User: The target is a DUF3152 domain-containing protein from Actinomycetes, possibly just one domain of it: MVLATGGVLAGAPLFSGVSDRGALPVDVDQPRRPDAQVGPGLVGAQPVHPGAVVKRKEPRAVPEAGSGEFEVAAAPDLLPGSADVAYTVEVERPLPFTPAEVAREVEATLRDPRSWGGRLGVTLRRVEARPGLRILLATPATTDALCAPLDTAGRVSCRNGPLVVLNAVRWASAVPWYADAVSSYRTYVVNHEVGHALGRPHQRCPGPGSPAPVMQQQTYGLQGCRRSVWPSPAEVGGS
The starting binder is a nanobody: DVQLVESGGGLVQPGGSLRLSCAASESLSINIPMAWYRQGPGEQRELVAVIAAGDKLKYADSVKGRFTISRDNAKNMVYLLMSNLRPEDTAVYYCNRLAYRPWGQGTQVTVSS

Predicted starting complex, target first:
Amino acid sequence: MVLATGGVLAGAPLFSGVSDRGALPVDVDQPRRPDAQVGPGLVGAQPVHPGAVVKRKEPRAVPEAGSGEFEVAAAPDLLPGSADVAYTVEVERPLPFTPAEVAREVEATLRDPRSWGGRLGVTLRRVEARPGLRILLATPATTDALCAPLDTAGRVSCRNGPLVVLNAVRWASAVPWYADAVSSYRTYVVNHEVGHALGRPHQRCPGPGSPAPVMQQQTYGLQGCRRSVWPSPAEVGGS
Amino acid sequence: DVQLVESGGGLVQPGGSLRLSCAASESLSINIPMAWYRQGPGEQRELVAVIAAGDKLKYADSVKGRFTISRDNAKNMVYLLMSNLRPEDTAVYYCNRLAYRPWGQGTQVTVSS
């Protein structure tokens, strides 16, 4: 399981569930509980149920390793201090995704009123320079390196200090229970990792049939929940 | 800004060894991941070795067993110890913080008989 990502920098949260000070961003997670779903490296995405009508494009081929050089998506100038969080979207060469297309998807998620910004009253704005948060789409090898000491095994994303690291294999192909809705998986993973950057701890499925909290580690399984890609009311409120 | 300067490259015969050094202009936290990359003639830069938080080490398959990354935080240094060098190891070698954009000039390693 697990394959976990490392909190490489001081100050980054390391765990879900019990957060001392903002746990490290783990898409995977902390020490495995015996009943954590098993088999994170899900074998074979199973086709969706009979009767599903999804037609999926062939996923783009993602190289295992890249150059370590990230290209920043162009963004409009912002006045200093005009947003609570200024972020960049960056893509490692030679991934088969342009910075512009990745930035459009990331920005569409983060500007949606259902995302953290709208629900917490936090303004997140995309910039080209001087970010407080860098959202990186990276090859598996670079993701594993940036997320160490967590073992991401080339399969998961992470948050590490000022970095949100999106694994390009997951960006391209999602996981089996999102295979018919890769764009929804992208919405989920952006919200999940940015949630870590905003101090949100991991959550568990609250019960069968419920919408999964976005801070649930859905890349490992839904645990009986329905997939869901936006912060739940419980994740926003302090009640 | 932290500046990183690579050194220690040179011409070496196949089977030989070199130690590359990476000097940082100021102290780096032991939790900051550092890496060596290389770029051969006409090639894209590729990851060679990583030393990250928790002393987690990772190597490209092509160099496993031959190269060793290490760091000395008291001296603000990162090293790449290269042994059993091959002609295909010929490249400019760069040290960097992972995902940090400013790259140094690198240090040239040439393995030639």
């Amino acid at each position: 399981m697990v394959l976990a990502t490392g909190g490489v920098l001081a100050g980054a949260p390391l765990f879900s569930g019990v957060s001392d000070r903002g746990a490290l961003p783990v898409d995977v997670d902390q020490p495995r509980r015996p009943d954590a779903q098993v088999g994170p490296g899900l074998v074979g995405a199973q086709p969706v149920h009979p009767g599903a009508v999804v037609k999926r494009k062939e996923p783009r081929a993602v190289p295992e390793a890249g150059s370590g050089e990230f290209e920043v998506a162009a963004a409009p100038d912002l006045l200093p201090g005009s947003a609570d969080v200024a972020y960049t979207v960056e893509v490692e060469r030679p991934l088969p995704f342009t910075p512009a297309e990745v930035a459009r998807e990331v920005e569409a998620t983060l500007r949606d009123p259902r995302s953290w910004g709208g629900r917490l009253g936090v303004t997140l704005r995309r910039v080209e320079a001087r970010p407080g948060l860098r959202i990186l789409l990276a090859t598996p090898a670079t993701t594993d390196a940036l997320c160490a000491p967590l073992d991401t095994a080339g399969r998961v994303s992470c948050r590490n200090g000022p970095l949100v690291v999106l694994n390009a294999v997951r960006w391209a192909s999602a996981v089996p229970w999102y295979a018919d809705a890769v764009s929804s998986y992208r919405t989920y993973v952006v919200n999940h990792e940015v949630g870590h950057a905003l101090g949100r701890p991991h959550q568990r499925c609250p019960g069968p049939g419920s919408p999964a909290p976005v801070m649930q580690q859905q890349t490992y399984g839904l645990q009986g929940c329905r997939r869901s890609v936006w912060p739940s009311p419980a994740e926003v409120g302090g009640s | 800004d932290v500046q990183l300067v690579e050194s220690g490259g040179g011409l070496v015969q196949p089977g030989g060894s070199l130690r590359l050094s990476c000097a940082a202009s100021e102290s780096l936290s032991i939790n900051i991941p550092m890496a060596w990359y290389r770029q051969g003639p006409g090639e894209q830069r590729e990851l060679v070795a990583v030393i990250a938080a928790g002393d987690k080490l990772k190597y490209a398959d092509s160099v496993k067993g031959r190269f060793t990354i290490s760091r000395d935080n008291a001296k603000n240094m990162v090293y790449l110890l290269m042994s059993n060098l091959r002609p295909e190891d010929t490249a400019v070698y760069y040290c960097n913080r992972l995902a940090y954009r400013p790259w140094g000039q690198g240090t040239q390693v040439t393995v030639s008989s």
Where does it sit?

Model: It covers a helix bearing the target's Asp144, Ala145 and Leu146, the following loop at Ala148 and Pro149, and the stretch from Ser67 to Phe70. Both its CDR loops and its framework take part. Numbering is sequential along each chain, not by an antibody scheme. All structures and outcomes here are computed predictions, untested by experiment.

User: The first step changes alanine 99 to tyrosine in CDR3. The alanine rests against the target's Phe70 and Leu146, with a backbone hydrogen bond to Arg134. Should this swap be avoided?

Model: Yes, predicted binding drops. No reliable pose emerges, perhaps because the aromatic ring needs more room than this spot offers.

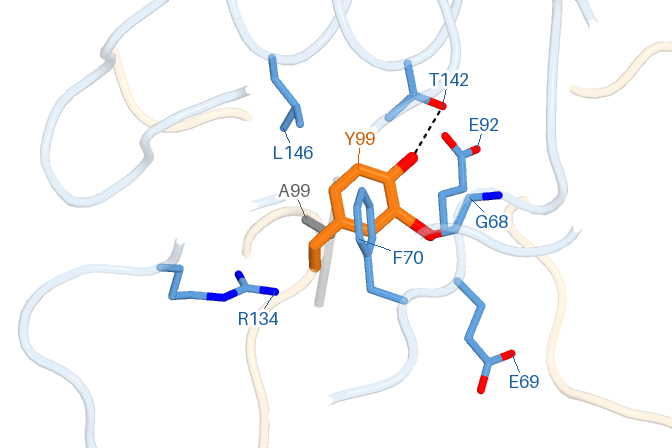
Alanine 99 to tyrosine, with the old side chain gray, the new one orange, and target residues including Phe70, Arg134 and Leu146 blue. Each close-up shows one of several predicted models, with close polar atoms joined by dashes; only those that persist from model to model count as bonds in the text.

User: The binder's Tyr100 only grazes the target's Arg134. Does changing tyrosine 100 to phenylalanine disrupt association?

Model: Yes, association is predicted to suffer, and the binder's placement becomes uncertain. Only a hydroxyl is removed, and so faint a contact doesn't explain the loss.

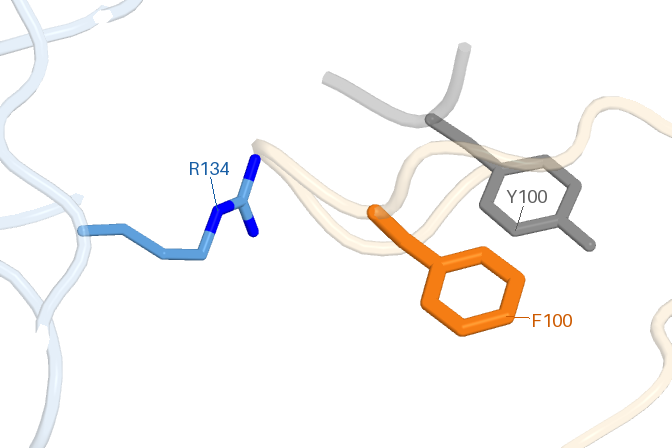
Tyrosine 100 to phenylalanine, with the target's Arg134.

User: How would you describe the impact of alanine 99 to leucine, back beside the target's Phe70 and Leu146?

Model: Negative, the predictions suggest, with no dependable pose. Leucine would suit these hydrophobic neighbours chemically, so its setback, alongside tyrosine's, points to a size limit.

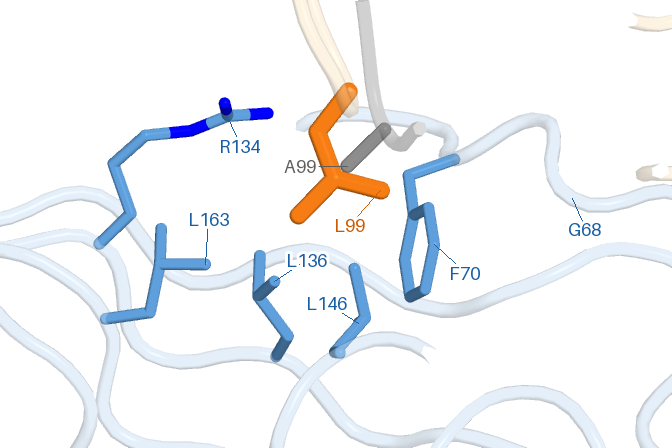
Alanine 99 to leucine, with the target's Phe70, Leu136 and Leu146.

User: Predict the outcome of asparagine 31 to histidine in CDR1 plus alanine 52 to asparagine in CDR2. Asn31 has no steady partner, while Ala52 brushes the target's Ala145 and Ala148.

Model: Complex formation is predicted to be disfavoured, and the pose is unresolved. A larger, polar residue may fit poorly beside those alanines, but either swap could be responsible.

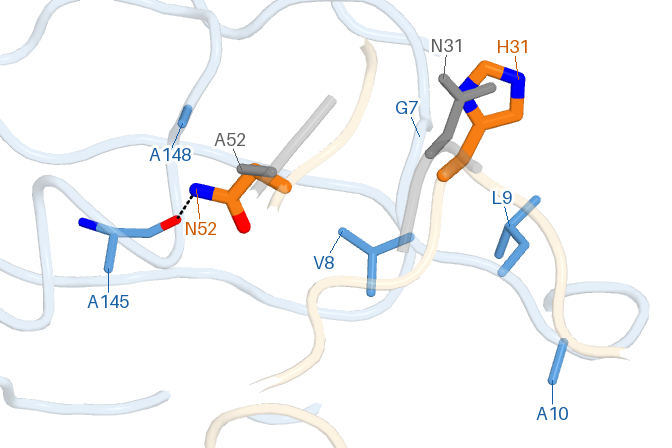
Asparagine 31 to histidine and alanine 52 to asparagine, with target residues including Ala145 and Ala148.

User: In CDR3, Leu98 lies against the target's Ala145 and Leu146. Could leucine 98 to glycine give a tighter hold?

Model: No, a looser hold is expected, with no trustworthy pose. Glycine probably gives up hydrophobic contact with the helix and makes the loop floppier. The starting design remains the current lead.

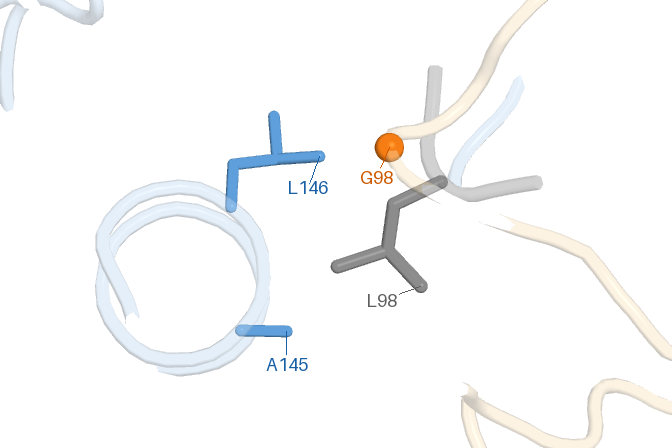
Leucine 98 to glycine, with the target's Ala145 and Leu146.

User: The next step pairs alanine 53 to serine in CDR2 with arginine 101 to lysine in CDR3. Ala53 skims the target's Ala148 and Pro149, and Arg101 leans on its Val72. Should this pair be avoided?

Model: No, it boosts predicted binding, and both swaps enter the current lead. The pose shifts, Ser53 skims the same residues, and Lys101 has no lasting target contact. These contacts don't explain the gain, and neither swap can take sole credit.

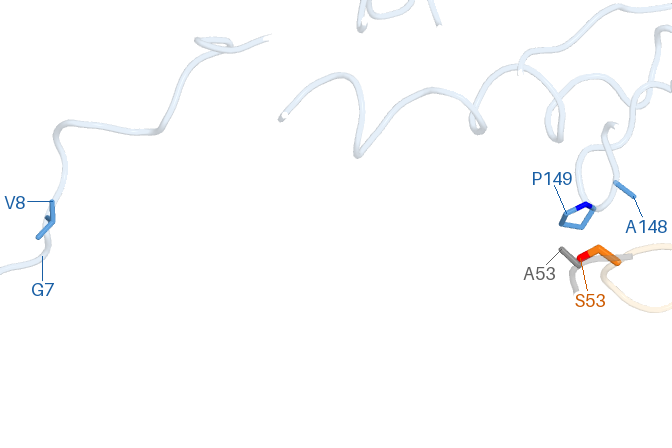
Alanine 53 to serine, with target residues including Ala148 and Pro149.

User: Does serine 53 to tryptophan, at that light contact with the target's Ala148 and Pro149, disrupt association?

Model: Yes, modelled association is severely disrupted relative to the current lead. No clear pose forms, possibly because the bulky indole crowds the target loop.

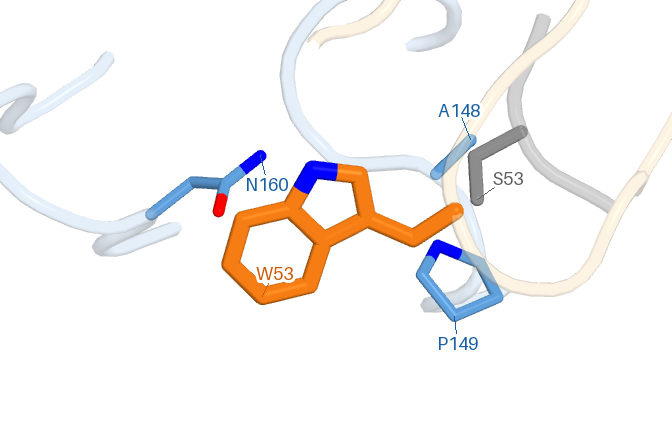
Serine 53 to tryptophan, with the target's Ala148, Pro149 and Asn160.

User: How would you describe the impact of alanine 52 to serine, where the binder just reaches the target's Ala145 and Ala148?

Model: Most likely negative for predicted binding, with the placement left in doubt. A hydroxyl may be costly to bury beside nonpolar methyl groups, which would also fit the earlier result with asparagine here.

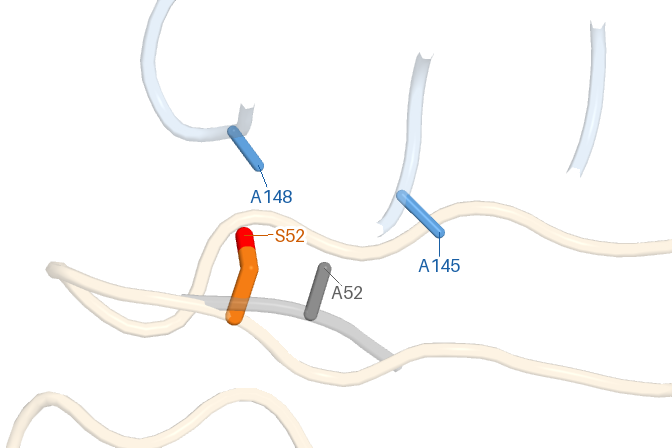
Alanine 52 to serine, with the target's Ala145 and Ala148.

User: Predict the outcome of proline 33 to glycine in CDR1 plus serine 53 to aspartate. Pro33 lightly touches the target's Ala145, as Ser53 does its Ala148 and Pro149.

Model: Complex formation is predicted to be strongly disfavoured, without a convincing pose. Glycine may slacken CDR1, and aspartate brings charge to a nonpolar patch, but their effects can't be separated.

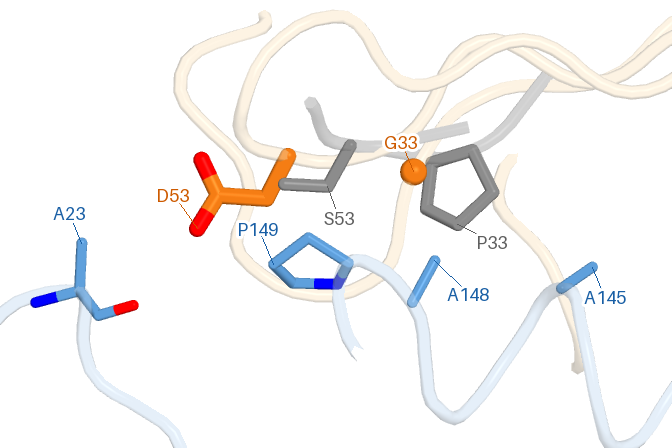
Proline 33 to glycine and serine 53 to aspartate, with the target's Ala145, Ala148 and Pro149.

User: CDR2's Lys58 forms a salt bridge with the target's Asp144 in the starting design, but hardly reaches it in the current lead. Could lysine 58 to methionine tighten the hold?

Model: Yes, a much tighter hold is predicted, making this the current lead. Met58 settles against the target's Ala141 and Ala145, whose methyl groups probably suit a flexible hydrophobic chain better than a charged one. As the pose shifts, the binder's Pro33 meets the target's Leu146, and framework residues Tyr37 and Gln44 hydrogen-bond to the target's Gly68 backbone and Arg93, respectively. Meanwhile, Tyr37 leaves the target's Ser67, and Leu98 leaves its Ala145.

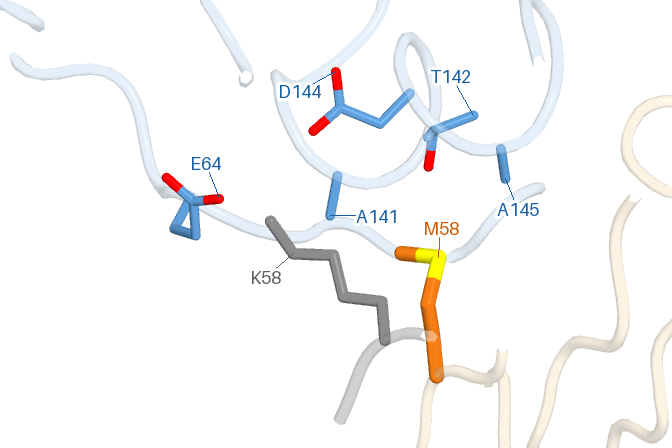
Lysine 58 to methionine, with the target's Ala141, Asp144 and Ala145.

User: The binder's Leu98 now rests on the target's Leu146. Does leucine 98 to isoleucine disrupt association?

Model: No, association is predicted to improve, and the swap joins the current lead. Ile98 keeps that contact, and its branch nearer the backbone may fit the helix better. The pose moves again: the binder's Pro33 and Val50 meet the target's Ala145, and Tyr37 regains the target's Ser67 as framework Leu47 loses it. The new Tyr37 and Gln44 hydrogen bonds disappear, so they seem dispensable.

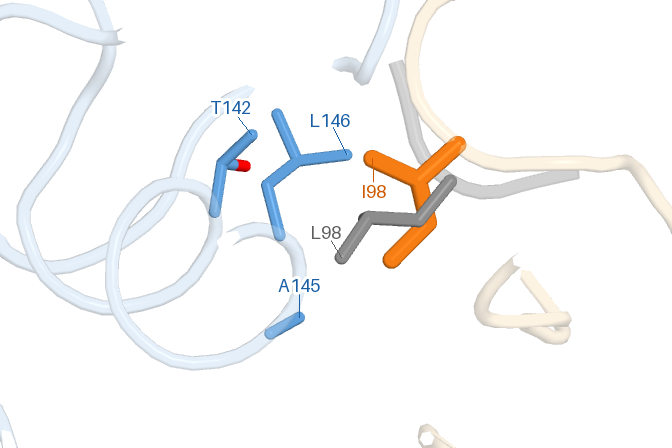
Leucine 98 to isoleucine, the old binder overlaid on the new pose, with the target's Thr142, Ala145 and Leu146.

User: How would you describe the impact of valine 50 to asparagine plus serine 53 to threonine? These CDR2 residues sit against the target's Ala145 and Ala148, respectively.

Model: Strongly negative, by prediction. Asn50 only grazes the target's Ala141 and Ala145, Met58 loses the target's Asp144 and Ala145, and the binder's Lys56 loses its Ala148 contact. Thr53 does cover the target's Ala148 and Pro149, and Ala99 gains the target's Leu146. A polar amide may unsettle packing along the helix, though neither swap is isolated.

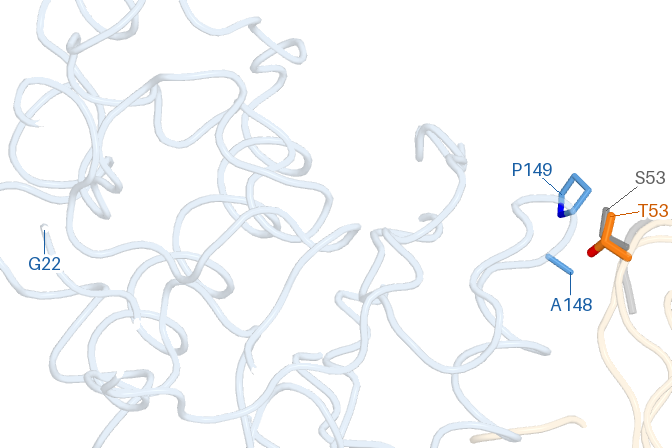
Serine 53 to threonine, with the target's Ala148 and Pro149.

User: Predict the outcome of glycine 54 to asparagine in CDR2 plus isoleucine 98 to leucine. Gly54 brushes the target's Pro149, and Ile98 presses on its Leu146.

Model: Complex formation is predicted to be heavily disfavoured. Asn54 lies on the target's Pro149, Leu98 spans its Ala145 and Leu146, and Ala99 gains Leu146. However, the binder's Pro33 loses the helix and its Lys56 loses the target's Ala148. Undoing the isoleucine gain probably explains some of the drop, while asparagine's share is uncertain.

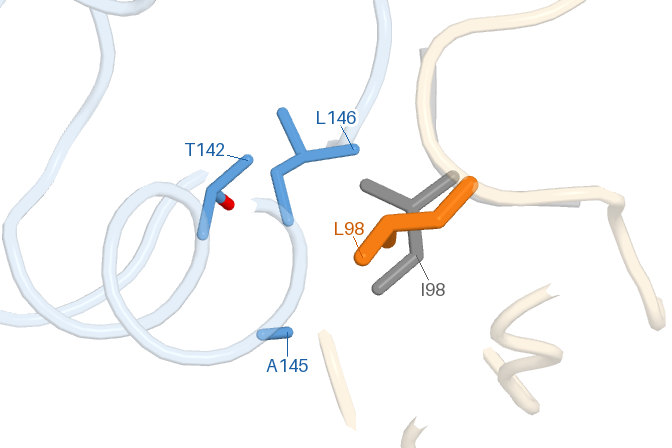
Isoleucine 98 to leucine, with the target's Thr142, Ala145 and Leu146.

User: CDR2's Lys56 lies along the target's Ala148. Could lysine 56 to asparagine give a tighter hold?

Model: No, the computed hold is far looser. In a shifted pose, Asn56 contacts the target's Ala148 and Pro149, so contacts alone don't explain it. Lysine's length or positive charge may matter.

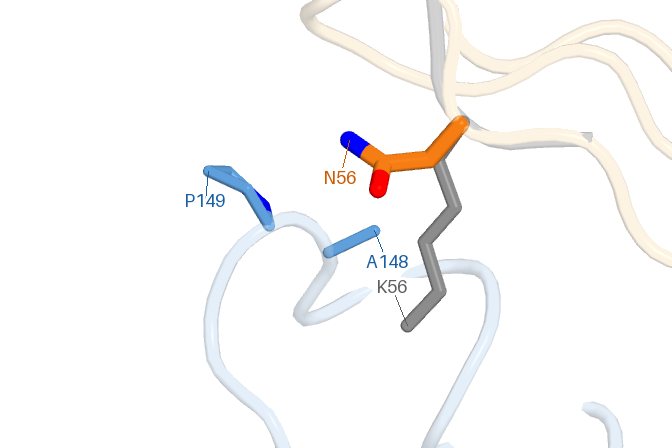
Lysine 56 to asparagine, the old binder overlaid on the new pose, with the target's Ala148 and Pro149.

User: Should lysine 56 to arginine, at the same contact with the target's Ala148, be avoided?

Model: Not necessarily; it's predicted to be about neutral, and the current lead keeps lysine. The pose shifts, Arg56 hydrogen-bonds to the target's Leu150 backbone, and the binder's Ala99 gains the target's Leu146. Arginine probably substitutes well because it too is long and positive.

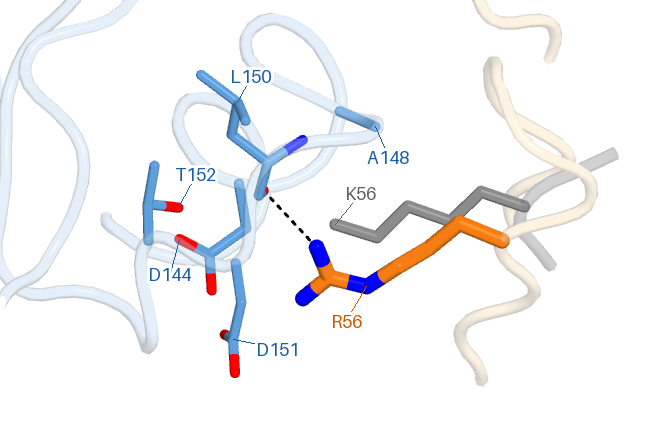
Lysine 56 to arginine, with the target's Asp144, Ala148, Leu150 and Asp151.

User: Which design is best overall?

Model: The one combining alanine 53 to serine, lysine 58 to methionine, leucine 98 to isoleucine and arginine 101 to lysine, predicted to bind far better than the start: DVQLVESGGGLVQPGGSLRLSCAASESLSINIPMAWYRQGPGEQRELVAVIASGDKLMYADSVKGRFTISRDNAKNMVYLLMSNLRPEDTAVYYCNRIAYKPWGQGTQVTVSS

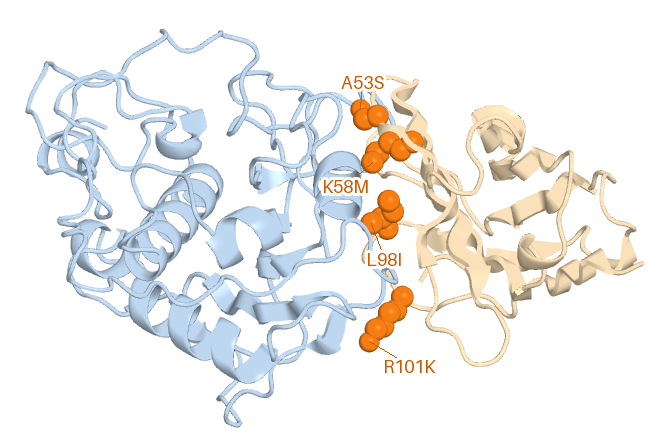
The final complex, target pale blue and binder pale orange, with changed side chains as orange spheres.

User: What does this target want from a binder?

Model: The predictions favour hydrophobic cover for its Ala141 to Leu146 helix, supplied by the binder's Pro33, Val50, Met58 and Ile98, with methionine bringing the largest gain. They favour small binder residues at 52 and 53, and alanine at 99, which meets the target's Phe70 and makes a backbone hydrogen bond to its Arg134. Binder position 56 appears to need a long, positive side chain.

The framework carries the rest: Tyr37, Arg45, Leu47 and Trp103 line the target's Ala65 to Glu69 loop, Arg45 forms a salt bridge with that glutamate, and Gln44 rests on the target's Pro94.

In the binder, the predictions argue against bulk at 53 or 99, glycine at 98, asparagine at 56, phenylalanine at 100, and polar groups at 52 or, less certainly, 50.